Target: phenylacetic acid degradation B from *Alicyclobacillus*, possibly one domain of it, numbered along the chain shown: MTRTWRRYEVFARSQRGDPFCHIGSVEAFSDVAARILAHHIYDEESWFDLAVVPSEQFGWVIRQGNRSIRVEGA

Starting binder, a nanobody, also numbered sequentially: QVQLVESGGGLVQAGGSLRLSCAASGRLSSNYLVGWFRQAPGKEREFVAVVNWGDGITDYAHSVKGRFTISRDNAKNTVYLQMNSLKPEDTAVYYCAVFDLRSRRLSPLYWGQGTQVTVSS

Modelled complex:
Amino acid sequence: MTRTWRRYEVFARSQRGDPFCHIGSVEAFSDVAARILAHHIYDEESWFDLAVVPSEQFGWVIRQGNRSIRVEGA
Amino acid sequence: QVQLVESGGGLVQAGGSLRLSCAASGRLSSNYLVGWFRQAPGKEREFVAVVNWGDGITDYAHSVKGRFTISRDNAKNTVYLQMNSLKPEDTAVYYCAVFDLRSRRLSPLYWGQGTQVTVSS
């Protein structure tokens, strides 16, 4: 499959007025499939709002590099 | 252990219609996303349409939206793809697939062997 696979970041809040928090990510071949997957994966919480956004759609203003890489045996 | 068997493919003239069927040999779970992918010669397999087995919510690739309709029959463990207004670019092998909604990455659990659809101009 040519590049239909996308990573989506999942944001949620438990109550109106709460800030959205990043709670995880999912990978899917379409926006609707990502919504279905996220709803299924995070279904044990009573979310007020639950949203996905493709990771590539972030417009980063400040972005630290990758966090420290864990090195095995070193 | 679910086997998927596609049927209904064939040769059809542009503008025509076909209905594909995918019968599952075992019970399909509400944890599954079930649908159709296709692969034209020399191309990668691409998404066509899916349905959430649990709640019936559907999704379609932009190239087929408005022309193709996915549906399910829970009692028969069968998924259908009604293909209308067929174009030569719809020519491909069509595969039935089941994906597991229990993983953060949609992973294929099962694929069918495929059925050929050929649309002549």
């Amino acid at each position: 499959m040519t590049r239909t696979w996308r990573r989506y970041e999942v944001f949620a809040r438990s109550q109106r007025g709460d800030p959205f928090c990043h709670i995880g990510s999912v990978e899917a071949f379409s926006d609707v499939a990502a919504r279905i997957l996220a709803h299924h994966i995070y279904d044990e919480e009573s979310w007020f709002d639950l949203a996905v956004v493709p990771s590539e759609q972030f417009g980063w203003v400040i972005r630290q590099g990758n966090r420290s890489i864990r090195v095995e045996g070193a | 252990q679910v086997q998927l068997v596609e049927s209904g493919g064939g040769l059809v003239q542009a503008g025509g219609s076909l209905r594909l069927s995918c019968a599952a040999s075992g019970r399909l779970s509400s944890n599954y996303l079930v649908g159709w992918f296709r692969q034209a010669p020399g191309k990668e397999r691409e998404f066509v349409a899916v349905v959430n087995w649990g709640d019936g919510i559907t999704d379609y690739a932009h190239s087929v939206k408005g022309r193709f309709t996915i549906s399910r029959d829970n009692a028969k463990n069968t998924v259908y793809l009604q293909m209308n207004s067929l174009k030569p670019e719809d020519t491909a092998v069509y595969y039935c697939a089941v994906f597991d909604l229990r993983s953060r990455r949609l992973s294929p659990l099962y694929w069918g062997q495929g059925t050929q659809v050929t649309v002549s101009s």

Every structure and every verdict on binding below was computed; nothing was measured in the lab.

## Ile57 to Ser and Leu101 to Phe

This candidate changed Ile57, in the second binding loop (CDR2), to Ser and Leu101, in the third (CDR3), to Phe. The predicted effect was negative, so the parent sequence stayed as it was. In the parent, Ile57 sat against the target's Ile36, while Leu101 covered Ile36, Leu37 and His40. The new complex was not modelled confidently enough to read its contacts. One likely factor is that Ser is too small and polar to replace Ile beside a greasy neighbor.

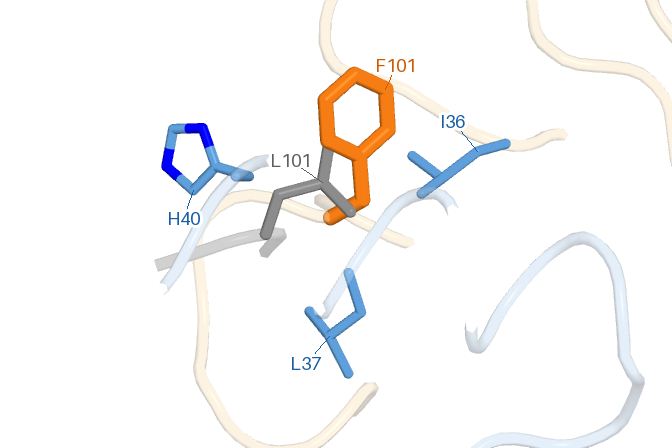
Close-up of the binder's Leu101 to Phe, with the old side chain in gray, the new one in orange and the target's Ile36, Leu37 and His40 in blue. Here and below, any dashes link polar atoms that lie close in one sampled model; the text goes by what most predictions agree on, which may be fewer bonds.

## Arg104 to Lys and Arg105 to Phe

Two neighboring CDR3 residues changed here: Arg104 to Lys and Arg105 to Phe. The predicted effect was strongly negative, and the parent sequence was kept. Arg104 had paired with the target's Glu27 backbone to backbone. Arg105 had formed a salt bridge with Glu27 and rested on Trp5. No reliable contacts could be read for the replacements. Phe carries no charge, so the loss of the attraction to Glu27 probably hurt.

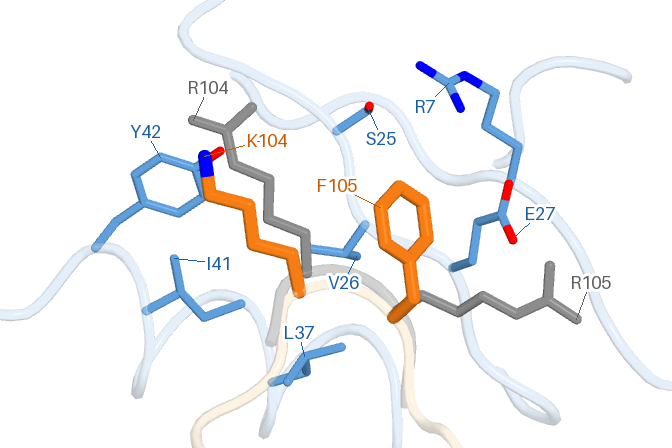
Close-up of Arg104 to Lys and Arg105 to Phe in the binder, near the target's Glu27, Val26 and Tyr42.

## Phe99 to Ser and Leu101 to Ser

Both changes, Phe99 to Ser and Leu101 to Ser, fell in CDR3. The predicted effect was strongly negative, leaving the parent sequence in place. Phe99 had packed on the target's Phe29, and Leu101 on Ile36, Leu37 and His40. With Ser at both positions, the model gave no trustworthy arrangement. Two small, polar side chains probably cannot cover the greasy surface that Phe and Leu had covered, though the pair does not show which loss mattered more.

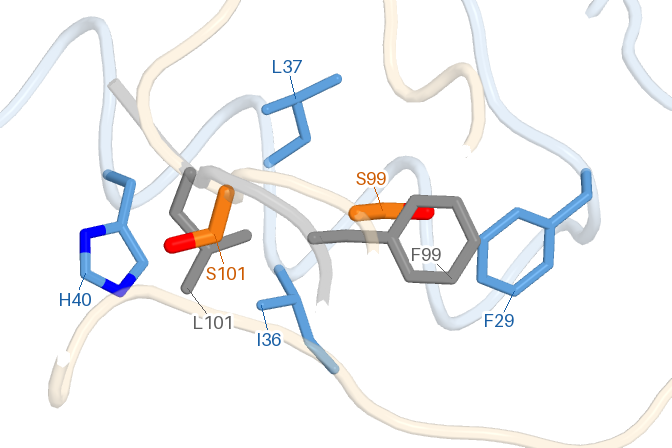
Close-up of Phe99 to Ser and Leu101 to Ser in the binder, with the target's Phe29, Ile36, Leu37 and His40.

## Ile57 to Phe and Ser103 to Trp

Ile57 in CDR2 became Phe, and Ser103 in CDR3 became Trp. The predicted effect was negative, and the parent sequence carried on. The contacts do not explain this. Phe57 still lay against the target's Ile36, as Ile57 had, and residue 103 made only marginal contact with Leu37 and Ile41 both before and after. Even a large Trp gained nothing visible there.

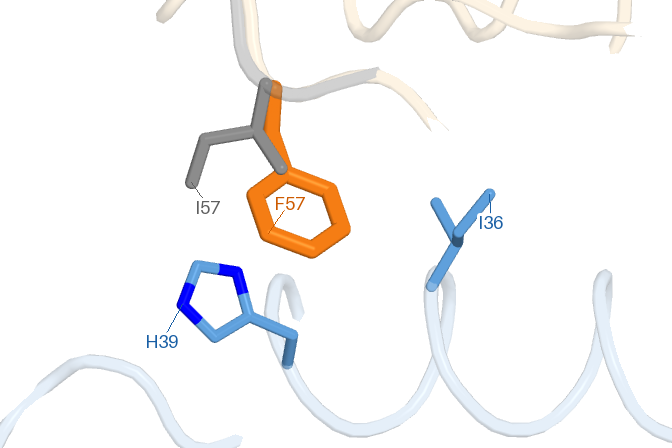
Close-up of Ile57 to Phe, with the old binder laid onto the new pose and the target's Ile36 and His39 shown.

## Leu101 to Asn and Ser103 to Arg

This candidate carried Leu101 to Asn and Ser103 to Arg, both in CDR3. Its predicted effect was negative, so neither change was kept. Leu101 had been packed against the target's Ile36, Leu37 and His40, while Ser103 had only grazed Leu37 and Ile41. The new contacts were too uncertain to describe. Asn is polar, which probably makes it a poor substitute for Leu on a mostly greasy patch.

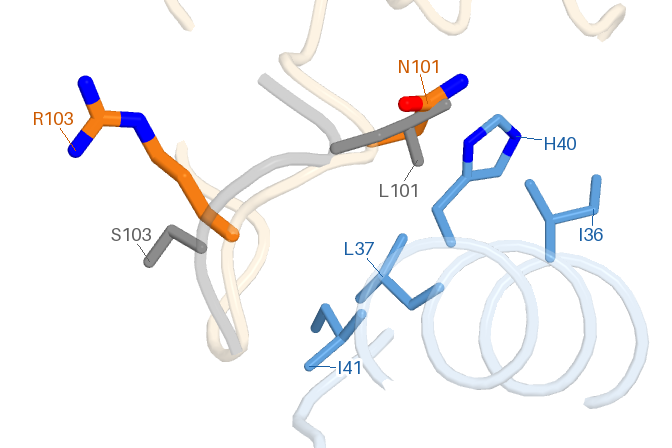
Close-up of Leu101 to Asn and Ser103 to Arg in the binder, with the target's Ile36, Leu37, His40 and Ile41.

## Asp59 to Glu and Arg105 to Ala

Asp59 in CDR2 changed to Glu, and Arg105 in CDR3 to Ala. The predicted effect was strongly negative, and the parent sequence remained. Asp59 had hydrogen-bonded to the target's Ser30 and touched Val32; Arg105 had held Glu27 through opposite charges. Neither replacement could be placed with confidence. Ala is short and uncharged, so it cannot form that salt bridge, a likely part of the damage. Whether the longer Glu also did harm cannot be separated out.

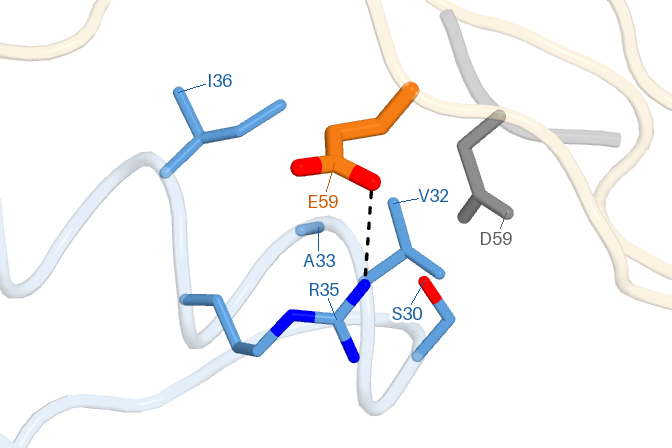
Close-up of Asp59 to Glu in the binder, near the target's Ser30, Val32 and Ile36.

## Asp59 to Met and Arg105 to Leu

The same two positions changed again, Asp59 to Met and Arg105 to Leu. The predicted effect was strongly negative, and the parent sequence stood. At stake were the hydrogen bond from Asp59 to the target's Ser30 and the salt bridge from Arg105 to Glu27. The model offered no dependable contacts for either new residue. Both replacements are greasy and uncharged, so they probably could not make up for those polar interactions.

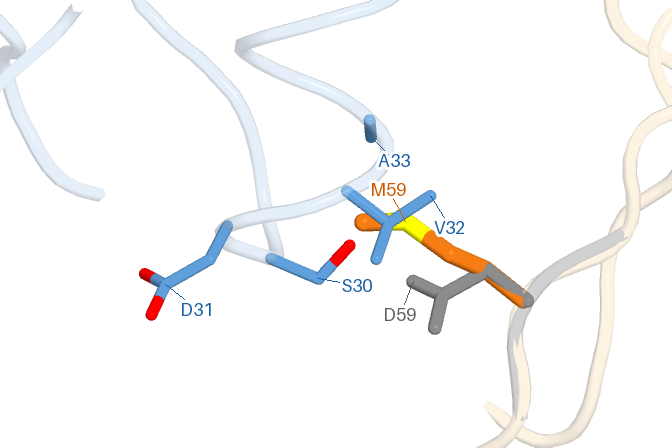
Close-up of Asp59 to Met, with the variant laid onto the earlier design's pose near the target's Ser30, Asp31, Val32 and Ala33.

## Thr58 to Phe and Leu101 to Pro

Thr58 in CDR2 became Phe, and Leu101 in CDR3 became Pro. The predicted effect was strongly negative, so the parent sequence was retained. Thr58 had made only slight contact with the target's Val32, whereas Leu101 had packed on Ile36, Leu37 and His40. The new interface could not be read reliably. Pro is smaller than Leu and stiffens the backbone, which may have disturbed the loop as well as its greasy contact.

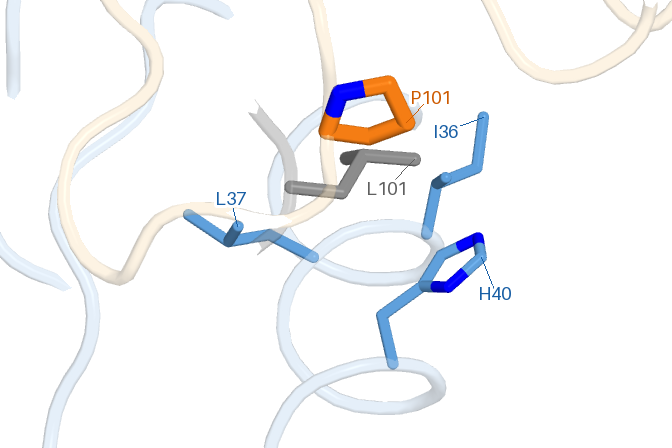
Close-up of Leu101 to Pro in the binder, with the target's Ile36, Leu37 and His40.

## Ser29 to Phe and Leu101 to Phe

Ser29, in the first binding loop (CDR1), became Phe, alongside Leu101 to Phe. The predicted effect was neutral, and the parent sequence was not replaced. Residue 29 had no steady contact with the target before or after. Phe101 kept Leu101's contacts with Ile36, Leu37 and His40, probably because it too is large and greasy. Elsewhere, the binder's Leu33 gained contact with Ala33 and Phe47 with Thr4, but Asn31 lost its hydrogen bond to His40.

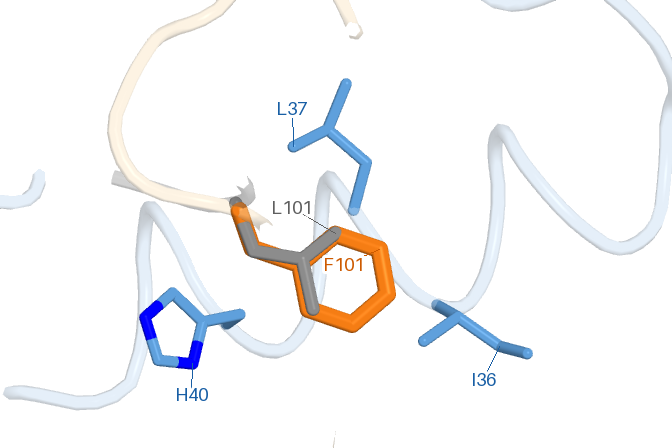
Close-up of Leu101 to Phe in the binder, with the target's Ile36, Leu37 and His40.

## Arg104 to Thr and Arg105 to Lys

Here Arg104 became Thr and Arg105 became Lys. The predicted effect was neutral, and the parent sequence stayed. Thr104 kept the backbone pairing with the target's Glu27 and also touched Val26 and Ile41. Lys105 still lay against Glu27 but lost contact with Trp5, and the distinct salt bridge no longer appeared. Lys is positively charged, like Arg, so some attraction to Glu27 may have survived.

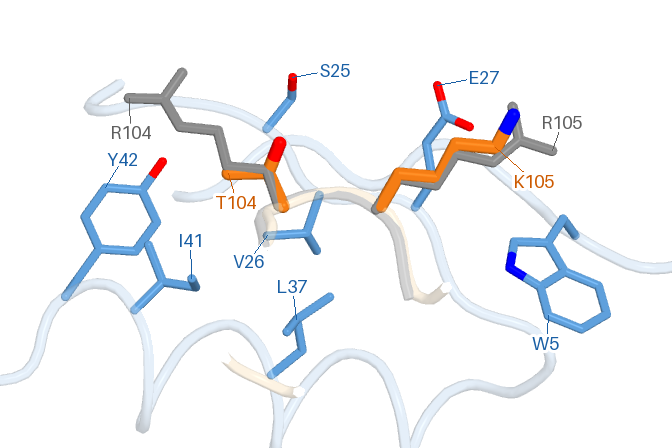
Close-up of Arg104 to Thr and Arg105 to Lys in the binder, near the target's Trp5, Val26, Glu27 and Ile41.

## Leu33 to Ala and Arg105 to Gln

Leu33 in CDR1 changed to Ala, and Arg105 in CDR3 to Gln. The predicted effect was strongly negative, and both changes were dropped. Leu33 had packed on the target's Phe29 and Ile36, and Arg105 had bridged to Glu27. Contacts in the new model were too uncertain to use. Gln is polar but uncharged, so the salt bridge was no longer possible; trimming Leu33 to Ala may have added to the loss.

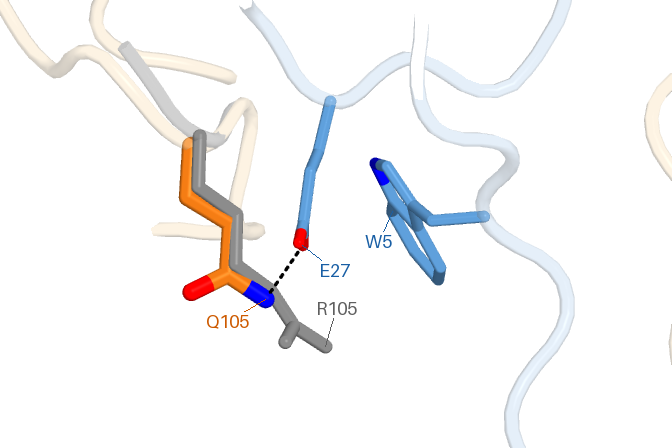
Close-up of Arg105 to Gln in the binder, with the target's Trp5 and Glu27.

## Asn52 to Asp and Leu101 to Phe

Asn52 in CDR2 became Asp, and Leu101 again became Phe. The predicted effect was positive, and this candidate, with both changes, became the parent sequence. The contacts give only a partial explanation. Asp52 touched the target's Ile36 less than Asn52 had, while Phe101 kept the contacts of Leu101. Elsewhere, Asp59 gained a hydrogen bond to the backbone of Val32, Leu33 reached Ala33 and Arg104 reached Val26, against the loss of Asn31's hydrogen bond to His40. The pair does not show which change helped.

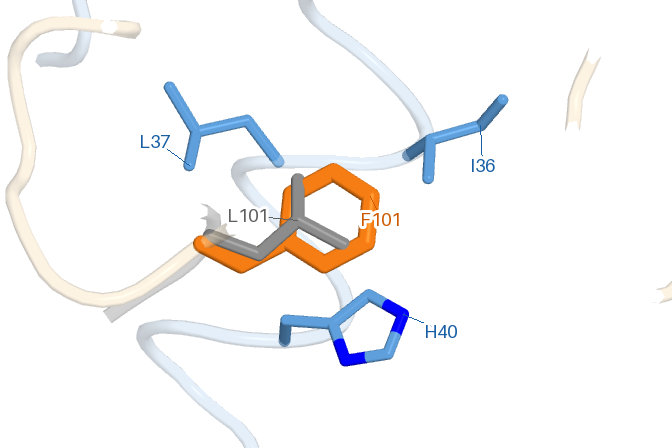
Close-up of Leu101 to Phe in the binder, with the target's Ile36, Leu37 and His40.

## Phe99 to Tyr and Ser103 to Trp

On the new parent, Phe99 became Tyr and Ser103 became Trp. The predicted effect was strongly negative, and the parent sequence was unchanged. Phe99 now packed on both Trp5 and Phe29 of the target, while Ser103 still made only fleeting contact with Leu37 and Ile41. The changed complex had no clear set of contacts. Tyr keeps the aromatic ring but adds a polar hydroxyl, which may be unwelcome between greasy neighbors.

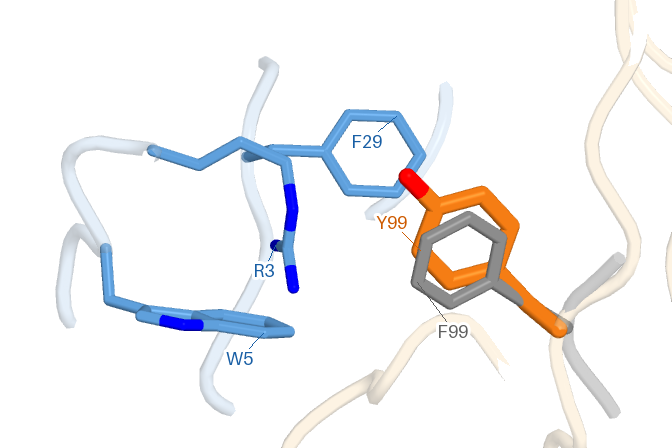
Close-up of Phe99 to Tyr in the binder, with the target's Arg3, Trp5 and Phe29.

## Phe99 to His and Ser107 to Pro

Phe99 became His, and Ser107, also in CDR3, became Pro. The predicted effect was strongly negative, so the parent sequence was kept. Phe99 had been in contact with the target's Trp5 and Phe29; Ser107 had no steady contact to lose. The model did not settle the new interactions. His is aromatic but more polar than Phe, which probably suits this spot less well, although Pro107 could also have disturbed the loop.

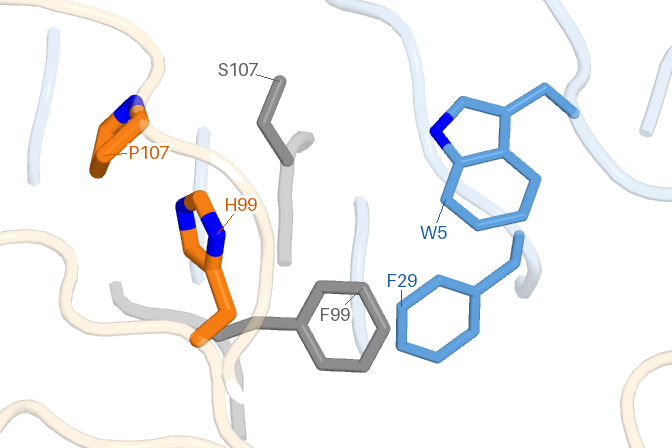
Close-up of Phe99 to His and Ser107 to Pro, with the variant laid onto the earlier design's pose and the target's Trp5 and Phe29 shown.

## Ile57 to Trp and Asp59 to Phe

Two CDR2 residues changed, Ile57 to Trp and Asp59 to Phe. The predicted effect was strongly negative, and the parent sequence survived. In this parent, Ile57 only skimmed the target's Val32, but Asp59 hydrogen-bonded to Ser30 and to the backbone of Val32. The replacements' contacts could not be determined. Phe's side chain cannot form the hydrogen bonds that Asp59 made, a probable cost, with the bulk of Trp57 as another possible one.

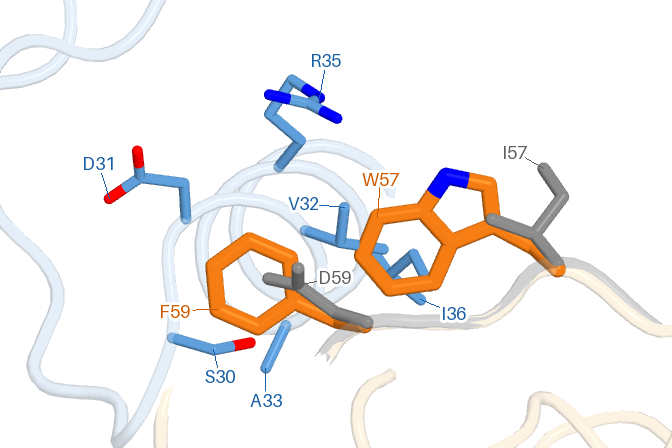
Close-up of Ile57 to Trp and Asp59 to Phe, with the variant laid onto the earlier design's pose near the target's Ser30, Val32 and Ile36.

## Phe101 to Leu and Ser103 to Asp

Phe101 returned to Leu, and Ser103 became Asp. The predicted effect was positive, and the candidate became the parent sequence. Leu101 held the same target residues as Phe101: Ile36, Leu37 and His40. Asp103, like Ser103, hardly met Leu37 and Ile41. The clearer shifts were elsewhere: Asp52 gained a hydrogen bond to His40, Ile57 packed on Ile36 again, and Asp59 lost its bond to the Val32 backbone. The new Asp52 bond may have helped, but the two changes cannot be credited separately.

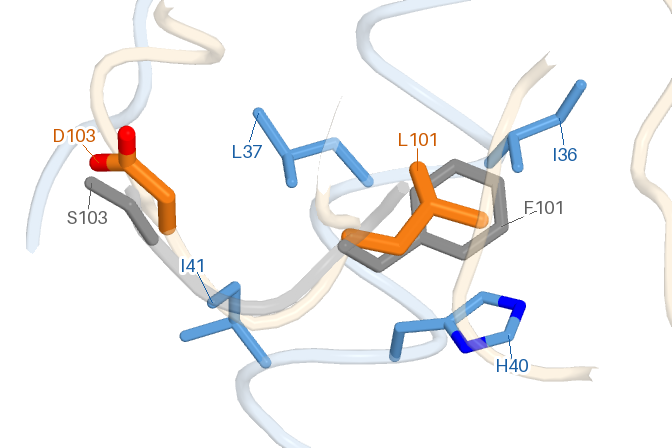
Close-up of Phe101 to Leu and Ser103 to Asp in the binder, with the target's Ile36, Leu37, His40 and Ile41.

## The final design

That last candidate was the best overall. It differs from the starting binder by Asn52 to Asp and Ser103 to Asp, and its predicted improvement over the start was large, though its modelled interface is only moderately certain.

Final binder: QVQLVESGGGLVQAGGSLRLSCAASGRLSSNYLVGWFRQAPGKEREFVAVVDWGDGITDYAHSVKGRFTISRDNAKNTVYLQMNSLKPEDTAVYYCAVFDLRDRRLSPLYWGQGTQVTVSS

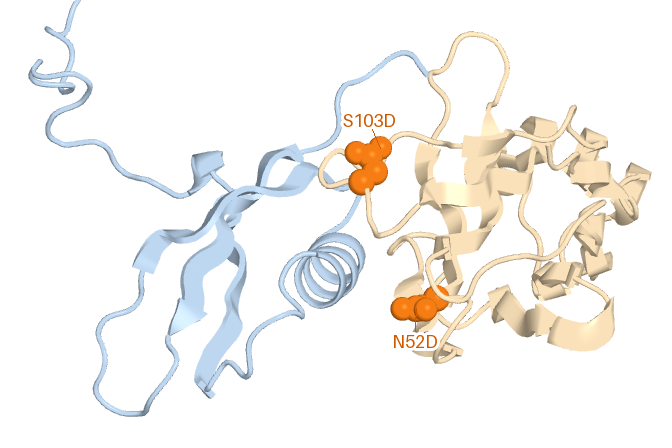
The whole final complex, with the target in pale blue, the binder in pale orange and the side chains that differ from the start as orange spheres.

## What this target wants from a binder

The predictions favor a greasy center with polar contacts around it. Position 99 should stay Phe, facing the target's Trp5 and Phe29: Ser, Tyr and His all appeared in strongly negative pairs. Position 101 needs a large greasy side chain against Ile36, Leu37 and His40. Leu and Phe both kept those contacts, while Ser, Asn and Pro came only in negative pairs. Leu33 also belongs to this core, though it was tested just once, as Ala in a losing pair.

In CDR2, Ile57 is best left alone, since Ser, Phe and Trp each came in negative pairs. Asp59, bonded to Ser30, is also worth keeping: Glu, Met and Phe all accompanied strongly negative results, though the first two came with the loss of Arg105. Asp at 52 is favored, with a modelled bond to His40 in the final design.

Position 105 appears to want a positive charge near Glu27. Lys came in a neutral pair, while Phe, Ala, Leu and Gln came in strongly negative ones. Some doubt remains, because Arg105 is not among the main contacts of the final model. Arg104 pairs with Glu27 through its backbone, which may be why Thr was tolerated there. At 103, Asp came with a gain, while Trp and Arg came only with losses.

Since every candidate carried two changes, these are leanings rather than proofs. The things to avoid are small or polar residues in the greasy core, uncharged ones at 105, and bulk at 103 in the hope of new contacts.